Sequence changes in a minibinder against Lactobacillus homocysteine S-methyltransferase

The target is homocysteine S-methyltransferase from Lactobacillus, or a portion of it: MNLISRAKKGIVLDGAMSDELERQGVKTNNKLWTATALINELDKVYQAHWDYFTAGAELVITDTYQANVQAFTQAGYSEQEAEKFIRDAVKVAKKARDDYEQKTGKHNYVAGTVGSYGAYLADGNEYRGDYELSELEYLAFHLPRSRQILAEKPDLIALETQPKLDEPLAVLNWLKENASDYPVYAMRTNS

The starting design is a 63-residue minibinder: EVDEFSAILPPNDKTLERLKRADAIFETGKATEDDLYEAFFGDDPDDPNIAFLGLRRRPPRRR

Predicted complex (target, then binder):
């Protein structure tokens, strides 16, 4: 079944990754937020996706909202480690989707998400939008993660929690030229 | 009034223009569901490649 056709009839989204990870004992109140689980608790990320599917979610968002290369290198990891964590986030979501389909026969979807520059700043700007970057600067921030997500072939890309339009437009313009076969889930929220 | 909107869209020029229109209305703080629907579909109401997933009209949760 086509994703767009499914979405037009109503598609059930998952909830917050932080809620499920914290229920499992993962502390997410840090600079990496839920991305900390990618370092050495990937089994709990798998379980979070599984639990959302069993609760009726049909589309789940990868644990990549805060998992950008700059955040991991600032936390002391190499670029190669950061790239692996990002790829693992997509792989584990796809594994949960495939395992759920094998058990139930229901085909669900995985969206690879990228968090805003404001989310990276971790100071409330994910809602306020008090930052201005050029298109090239937005791409310099978003592409290292986005390339790793795309390499793992999710079902779509998610641009969530966008407080201003110029940032997601930069990413969409790049996707238009470089990954035009990927649908995009776009969500705009006010501050 | 609406405090968020979402859709699944192809990454093409038509999508970019639709998002710009919708965002301009959303930025007024007074967008209605009909206003946003018109921004997305007013020039092609039958476009098969777009799924408009909806709107939320509640105030944002605690911040």
């Amino acid at each position: 079944m086509n994703l767009i056709s499914r979405a037009k009839k109503g598609i059930v989204l998952d909830g917050a990754m932080s809620d499920e990870l914290e229920r499992q004992g993962v502390k997410t109140n840090n600079k990496l937020w839920t991305a900390t689980a990618l370092i050495n608790e990937l089994d709990k990320v798998y379980q979070a996706h599984w639990d959302y599917f069993t609760a009726g979610a049909e589309l789940v968002i990868t644990d990549t909202y805060q998992a950008n290369v700059q955040a991991f290198t600032q936390a002391g990891y190499s670029e190669q480690e950061a790239e692996k964590f990002i790829r693992d986030a997509v792989k584990v979501a796809k594994k949960a989707r495939d395992d759920y389909e094998q058990k139930t026969g229901k085909h669900n979807y995985v969206a690879g998400t990228v968090g805003s520059y404001g989310a990276y700043l971790a100071d409330g700007n994910e809602y306020r939008g008090d930052y201005e970057l050029s298109e090239l600067e937005y791409l310099a921030f978003h592409l290292p993660r986005s390339r790793q997500i795309l390499a793992e072939k999710p079902d779509l890309i998610a641009l969530e929690t966008q407080p201003k339009l110029d940032e997601p437009l930069a990413v969409l313009n790049w996707l238009k030229e470089n990954a035009s076969d990927y649908p995009v889930y776009a969500m705009r929220t006010n501050s | 009034e609406v405090d968020e909107f979402s859709a699944i869209l192809p990454p093409n020029d038509k999508t970019l223009e639709r998002l710009k229109r919708a965002d301009a209305i959303f930025e007024t703080g007074k967008a209605t569901e009909d206003d946003l629907y018109e921004a997305f579909f007013g020039d092609d109401p039958d476009d098969p490649n777009i799924a408009f997933l909806g709107l939320r009209r509640r105030p944002p949760r605690r911040r």

All structures and outcomes here are computed predictions, and none has been tested by experiment.

The site centres on the target strand running from Val184 to Asn190. The binder's first strand pairs with it through backbone hydrogen bonds from Asp3, Phe5, Ala7 and Leu9. After a short loop, the binder's first helix lies against the target helix bearing Leu165, Leu169, Leu172 and Lys176, and presents acidic side chains to target Arg188. A second binder strand meets target Ala7, Lys8 and Tyr185, and an arginine-rich tail reaches target Tyr127. Every mutation is made in the binder, on the best design so far.

Trial 1 puts glutamate in place of Pro11, and predicted binding strength is lower than for the starting design. The proline, in the loop before the helix, rests against target Leu175, Lys176, Ser180 and Val184. Glutamate trades target Ser180 for Leu172, while binder Leu16 loses target Leu169. A carboxylate probably suits this largely nonpolar niche less well than a compact ring. Proline stays.

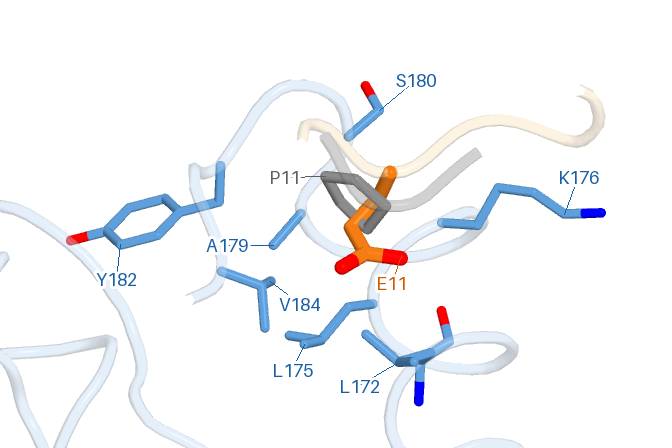
Glutamate (orange) in place of Pro11 (gray), with target residues in blue, including Leu172, Leu175, Lys176 and Val184. Dashes in these pictures mark polar contacts in a single prediction; only those that persist from model to model count as bonds in the text.

Trial 2 has histidine in place of Asp3 and arginine in place of Phe26, and with both installed the design is predicted to be an equivalent binder. Position 3 keeps its backbone bond to target Asn190. Phe26 lies against target Arg188, Thr189 and Asn190; the new arginine gives up Thr189 and brings a like charge near Arg188, which loses its salt bridge to binder Glu27. These apparent costs leave the level outcome unexplained, and neither mutation is kept.

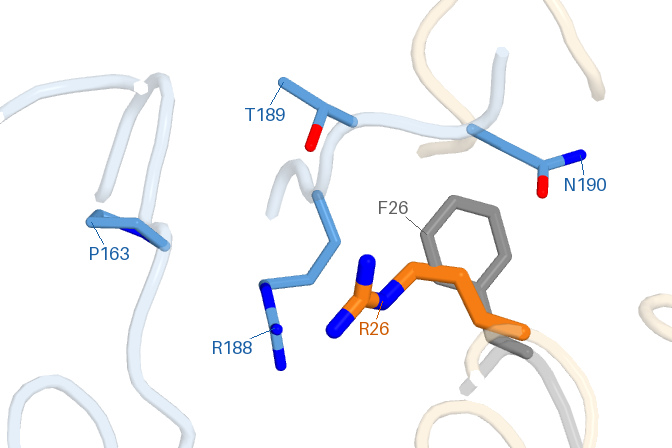
Arginine in place of Phe26, beside target Arg188, Thr189 and Asn190.

Trial 3 puts arginine in place of Leu9, and predicted affinity goes down sharply. Leu9 ends the paired strand with a backbone bond to target Val184. The variant cannot be placed reliably on the target, so there are no new contacts to read. A long, charged side chain may disturb this end of the strand or the binder's own fold. Leucine stays.

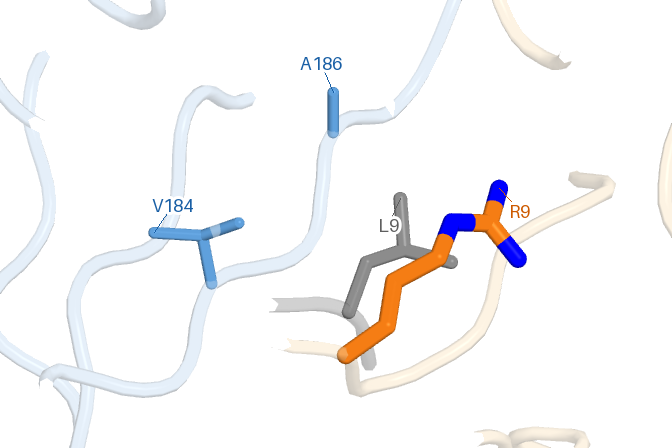
Arginine in place of Leu9, with target Val184 and Ala186.

In trial 4, with glutamine in place of Asp13, modelled binding goes up. Near the start of the binder helix, a salt bridge to target Lys176 becomes a neutral hydrogen bond. Binder Pro11, Leu16 and Leu19 pick up target Tyr182, Lys176 and Ala186 respectively, though some packing is lost elsewhere. The helix may settle better without the aspartate. Gln13 is carried forward.

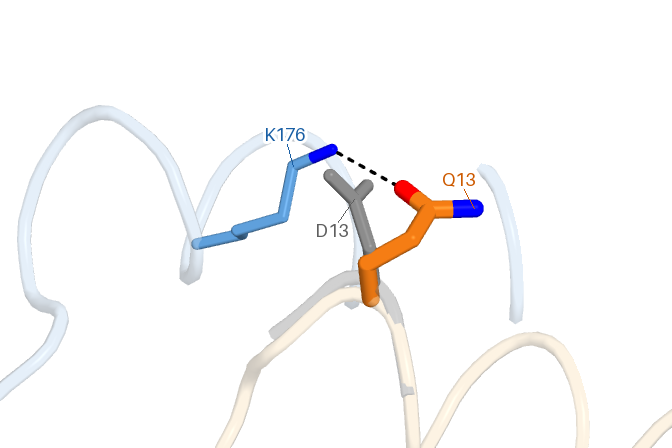
Glutamine in place of Asp13, beside target Lys176.

Trial 5 combines proline in place of Arg58 with histidine in place of Arg63, giving a weaker predicted binder than the best design so far. Arg58, in the second strand, only grazes the target, and proline makes no lasting contact. In the tail, Arg63 has a backbone hydrogen bond to target Ser18 and leans on target Trp33, whereas histidine merely brushes that tryptophan. Either a distorted strand or a loosened tail could be responsible. Both arginines stay.

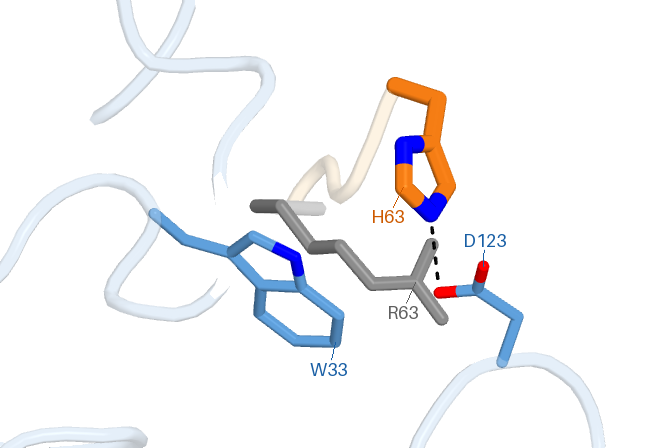
Histidine in place of Arg63 near target Trp33 and Asp123, with the old binder superposed on the new pose.

Trial 6 puts lysine in place of Pro10, and computed binding moves upward. The loop proline hardly reaches target Ile4, while lysine lies against both Ile4 and Asp181 of the target. Along the first strand, binder Val2 and Glu4 gain contact with target Ser191 and Met187 respectively. No salt bridge appears, so longer reach or a freer backbone seems a likelier reason than charge. Lys10 is carried forward.

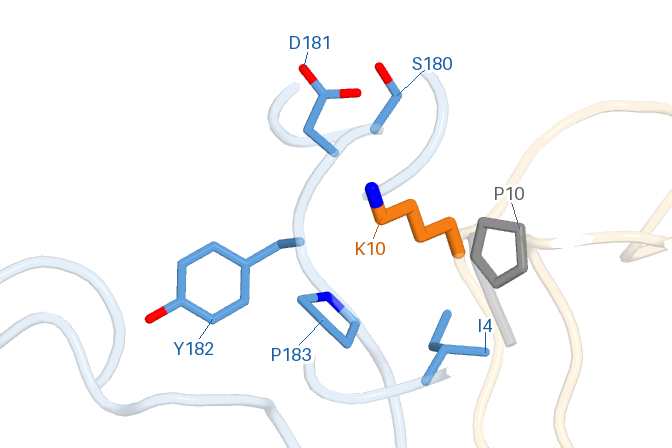
Lysine in place of Pro10, among target Ile4, Asp181, Tyr182 and Pro183.

Trial 7 puts leucine in place of Val2, and predicted binding strength is level with the best design so far. At the start of the first strand, both side chains touch target Tyr127 and Ser191, so the extra carbon finds no new partner. Valine stays.

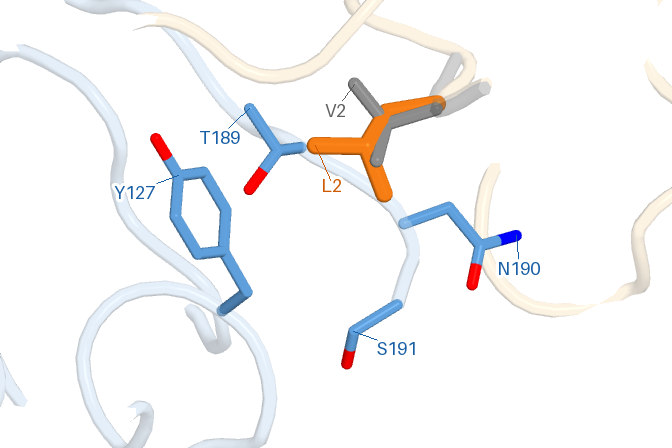
Leucine in place of Val2, near target Tyr127 and Ser191.

Trial 8 has valine in place of Asp3 and tyrosine in place of Phe5, and the result is expected to be a superior binder. The two positions keep their backbone bonds to target Asn190 and Arg188, and the ring still lies along that arginine. Elsewhere, binder Val2 shifts from target Ser191 to Thr189, and binder Arg58 gains a hydrogen bond to target Tyr127. Valine favours strand geometry and tyrosine suits a partly exposed surface, but their contributions cannot be separated. Both are carried forward.

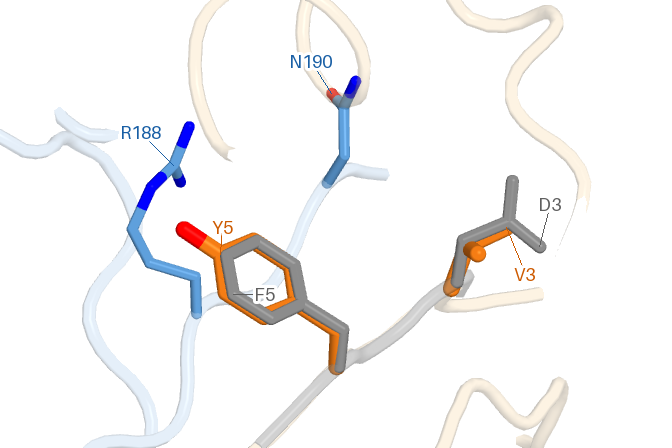
Tyrosine in place of Phe5 and valine in place of Asp3, with target Arg188 and Asn190.

Trial 9 puts glutamine in place of Glu27, and predicted affinity stays about the same. This helix position gives up its salt bridge to target Arg188 for a glancing contact. The bridge appears dispensable, perhaps because binder Asp23 also pairs with that arginine. Glutamate stays.

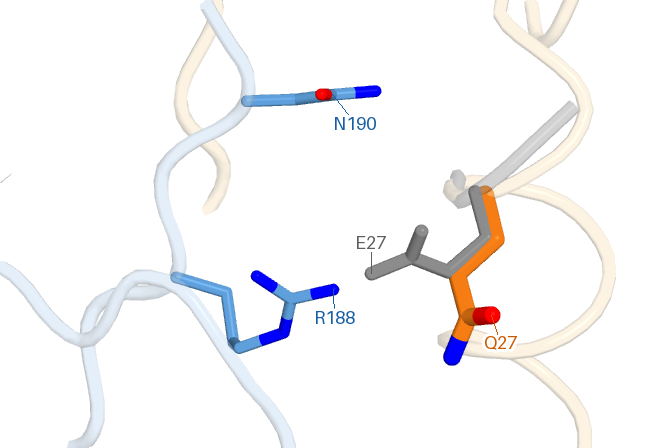
Glutamine in place of Glu27, near target Arg188 and Asn190.

In trial 10, with threonine in place of Arg63, modelled binding stays put. In the best design so far, the arginine makes backbone bonds to target Met17 and Ser18, lies against target Trp33 and Tyr65, and forms a salt bridge with target Glu160. Threonine only skims target Trp33 and Glu126. The terminal arginine has changed partners from one design to another, so it is probably mobile and worth less than its contacts suggest. The mutation is not kept.

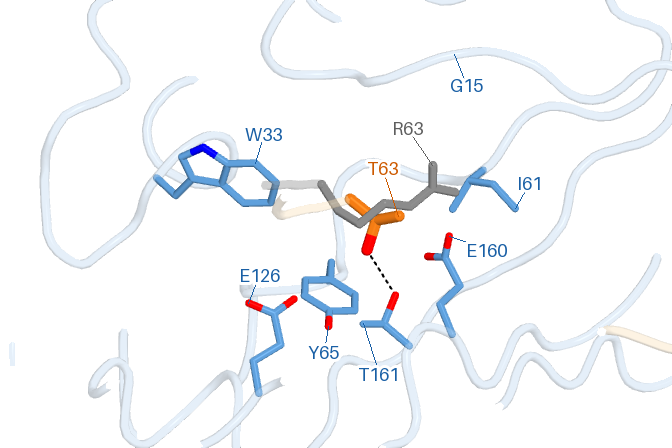
Threonine in place of Arg63, with target Trp33, Tyr65, Glu126 and Glu160.

Trial 11 combines leucine in place of Ile8 with arginine in place of Asp23, and this variant is predicted to be much the weaker binder. In the first strand, Ile8 sits on target Leu156 and Tyr185; leucine keeps the tyrosine but leaves Leu156 for target Leu3, Ile4, Pro183 and Val184. In the helix, position 23 turns from a salt-bridge partner of target Arg188 into a like charge beside it. Repulsion is a plausible cause, though the altered strand packing may matter too. Neither mutation is kept.

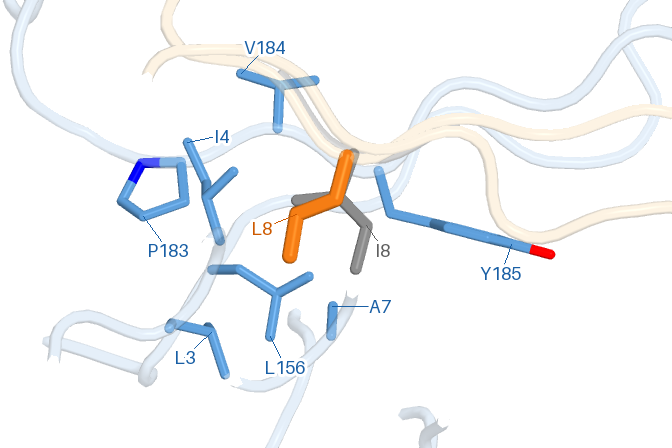
Leucine in place of Ile8, among target Leu3, Ile4, Leu156 and Tyr185.

Trial 12 puts leucine in place of Arg63, and computed binding moves neither up nor down. Of the arginine's target partners, leucine retains only Tyr65. As with threonine, the polar contacts at the tail's tip seem to add little. Arginine stays.

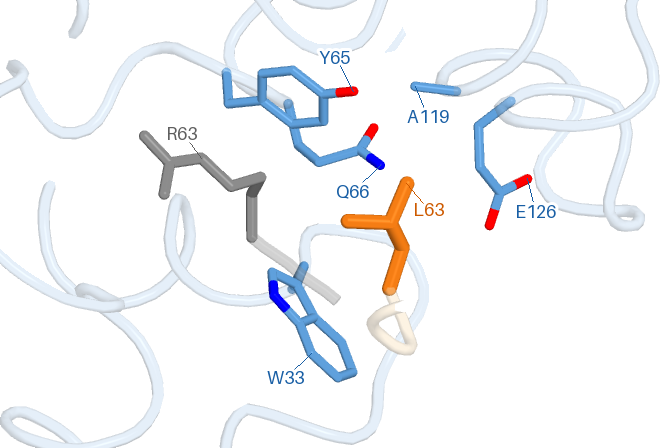
Leucine in place of Arg63 near target Trp33 and Tyr65, with the old binder superposed on the new pose.

Trial 13 puts threonine in place of Ser6, and predicted binding strength matches that of the best design so far. Midway along the paired strand, serine touches target Tyr185 and Met187. Threonine holds only the tyrosine, which binder Leu53 no longer reaches. Its preference for strands may offset the lost packing. Serine stays.

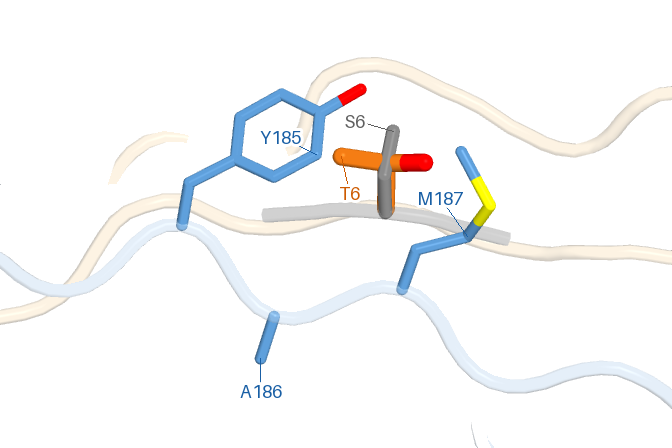
Threonine in place of Ser6, opposite target Tyr185, Ala186 and Met187.

Trial 14 has proline in place of Gln13, and the design is expected to be an equivalent binder. By now glutamine scarcely meets target Lys176, while proline rests against it. Proline is often tolerated in a helix's first turn, and the result suggests that the earlier gain here owes more to removing aspartate than to glutamine's hydrogen bond. Glutamine stays.

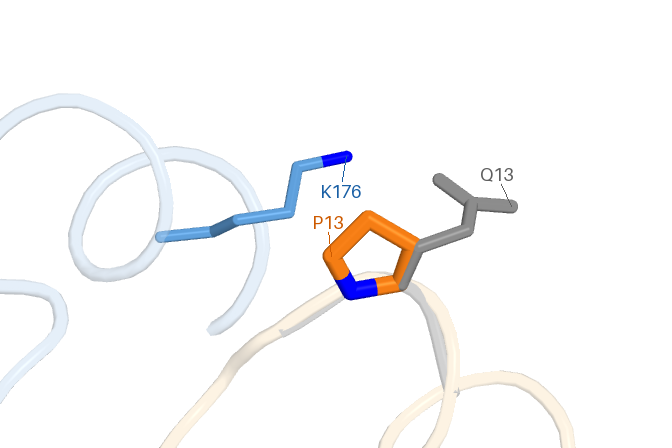
Proline in place of Gln13, beside target Lys176.

Trial 15 puts serine in place of Leu9, and predicted affinity goes down. The backbone bond to target Val184 survives, but neighbouring binder Lys10 loses target Ile4. Taken with the arginine result, this suggests that a nonpolar side chain at position 9 helps hold the strand's end and the loop in place. Leucine stays.

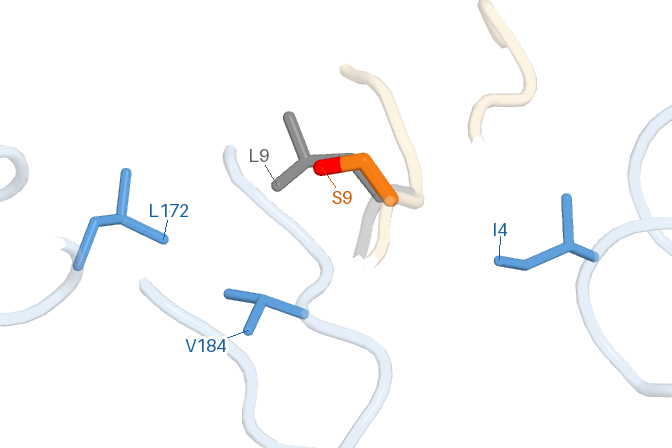
Serine in place of Leu9, with target Ile4, Leu172 and Val184.

In trial 16, with methionine in place of Lys10, modelled binding stays put. Methionine keeps target Ile4 and Asp181 and adds target Tyr182 and Pro183, while binder Pro60 loses target Tyr127. A neutral side chain of similar length does as well, supporting the idea that charge is unnecessary here. Lysine stays.

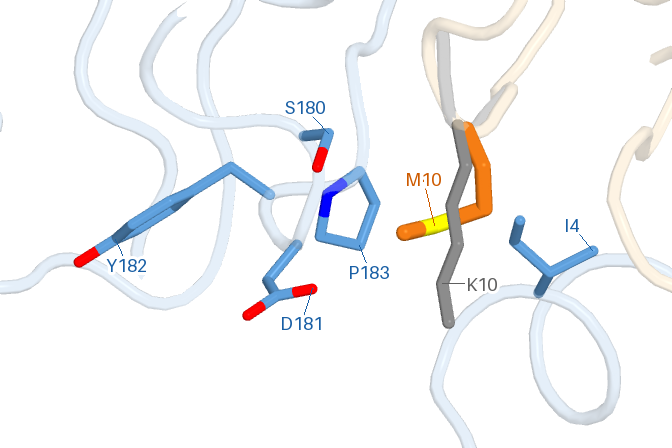
Methionine in place of Lys10, among target Ile4, Asp181, Tyr182 and Pro183.

The best design overall comes from trial 8, carries Val3, Tyr5, Lys10 and Gln13, and is predicted to bind far better than the start: EVVEYSAILKPNQKTLERLKRADAIFETGKATEDDLYEAFFGDDPDDPNIAFLGLRRRPPRRR

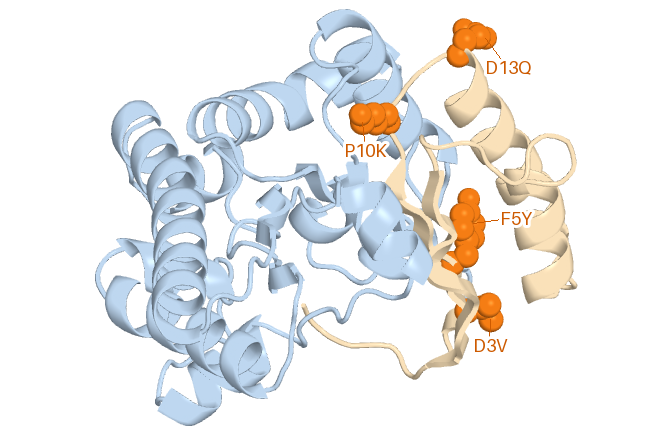
The final complex, with the target pale blue, the binder pale orange and side chains that differ from the start as orange spheres.

For this target, the predictions favour a binder strand whose positions 3, 5, 7 and 9 pair by backbone with target Asn190, Arg188, Ala186 and Val184. Valine at 3 and tyrosine at 5 are favoured as a pair, with leucine at 9 and with Ile8 resting on target Leu156 and Tyr185. The binder loop does best with a long side chain at 10, charged or neutral, reaching target Ile4 and Asp181, followed by proline at 11. In the binder helix, glutamine or proline suits position 13, Leu16 and Leu19 cover the target helix's leucines, and Asp23 faces target Arg188. Binder positions 2, 6, 27 and 63 accept the replacements tried without predicted gain.

The predictions argue against a charged or small polar residue at binder position 9, proline at 10, glutamate at 11 and aspartate at 13. They also disfavour proline at 58 with histidine at 63 and, far more strongly, leucine at 8 with arginine at 23, although each of these is tested only as a pair.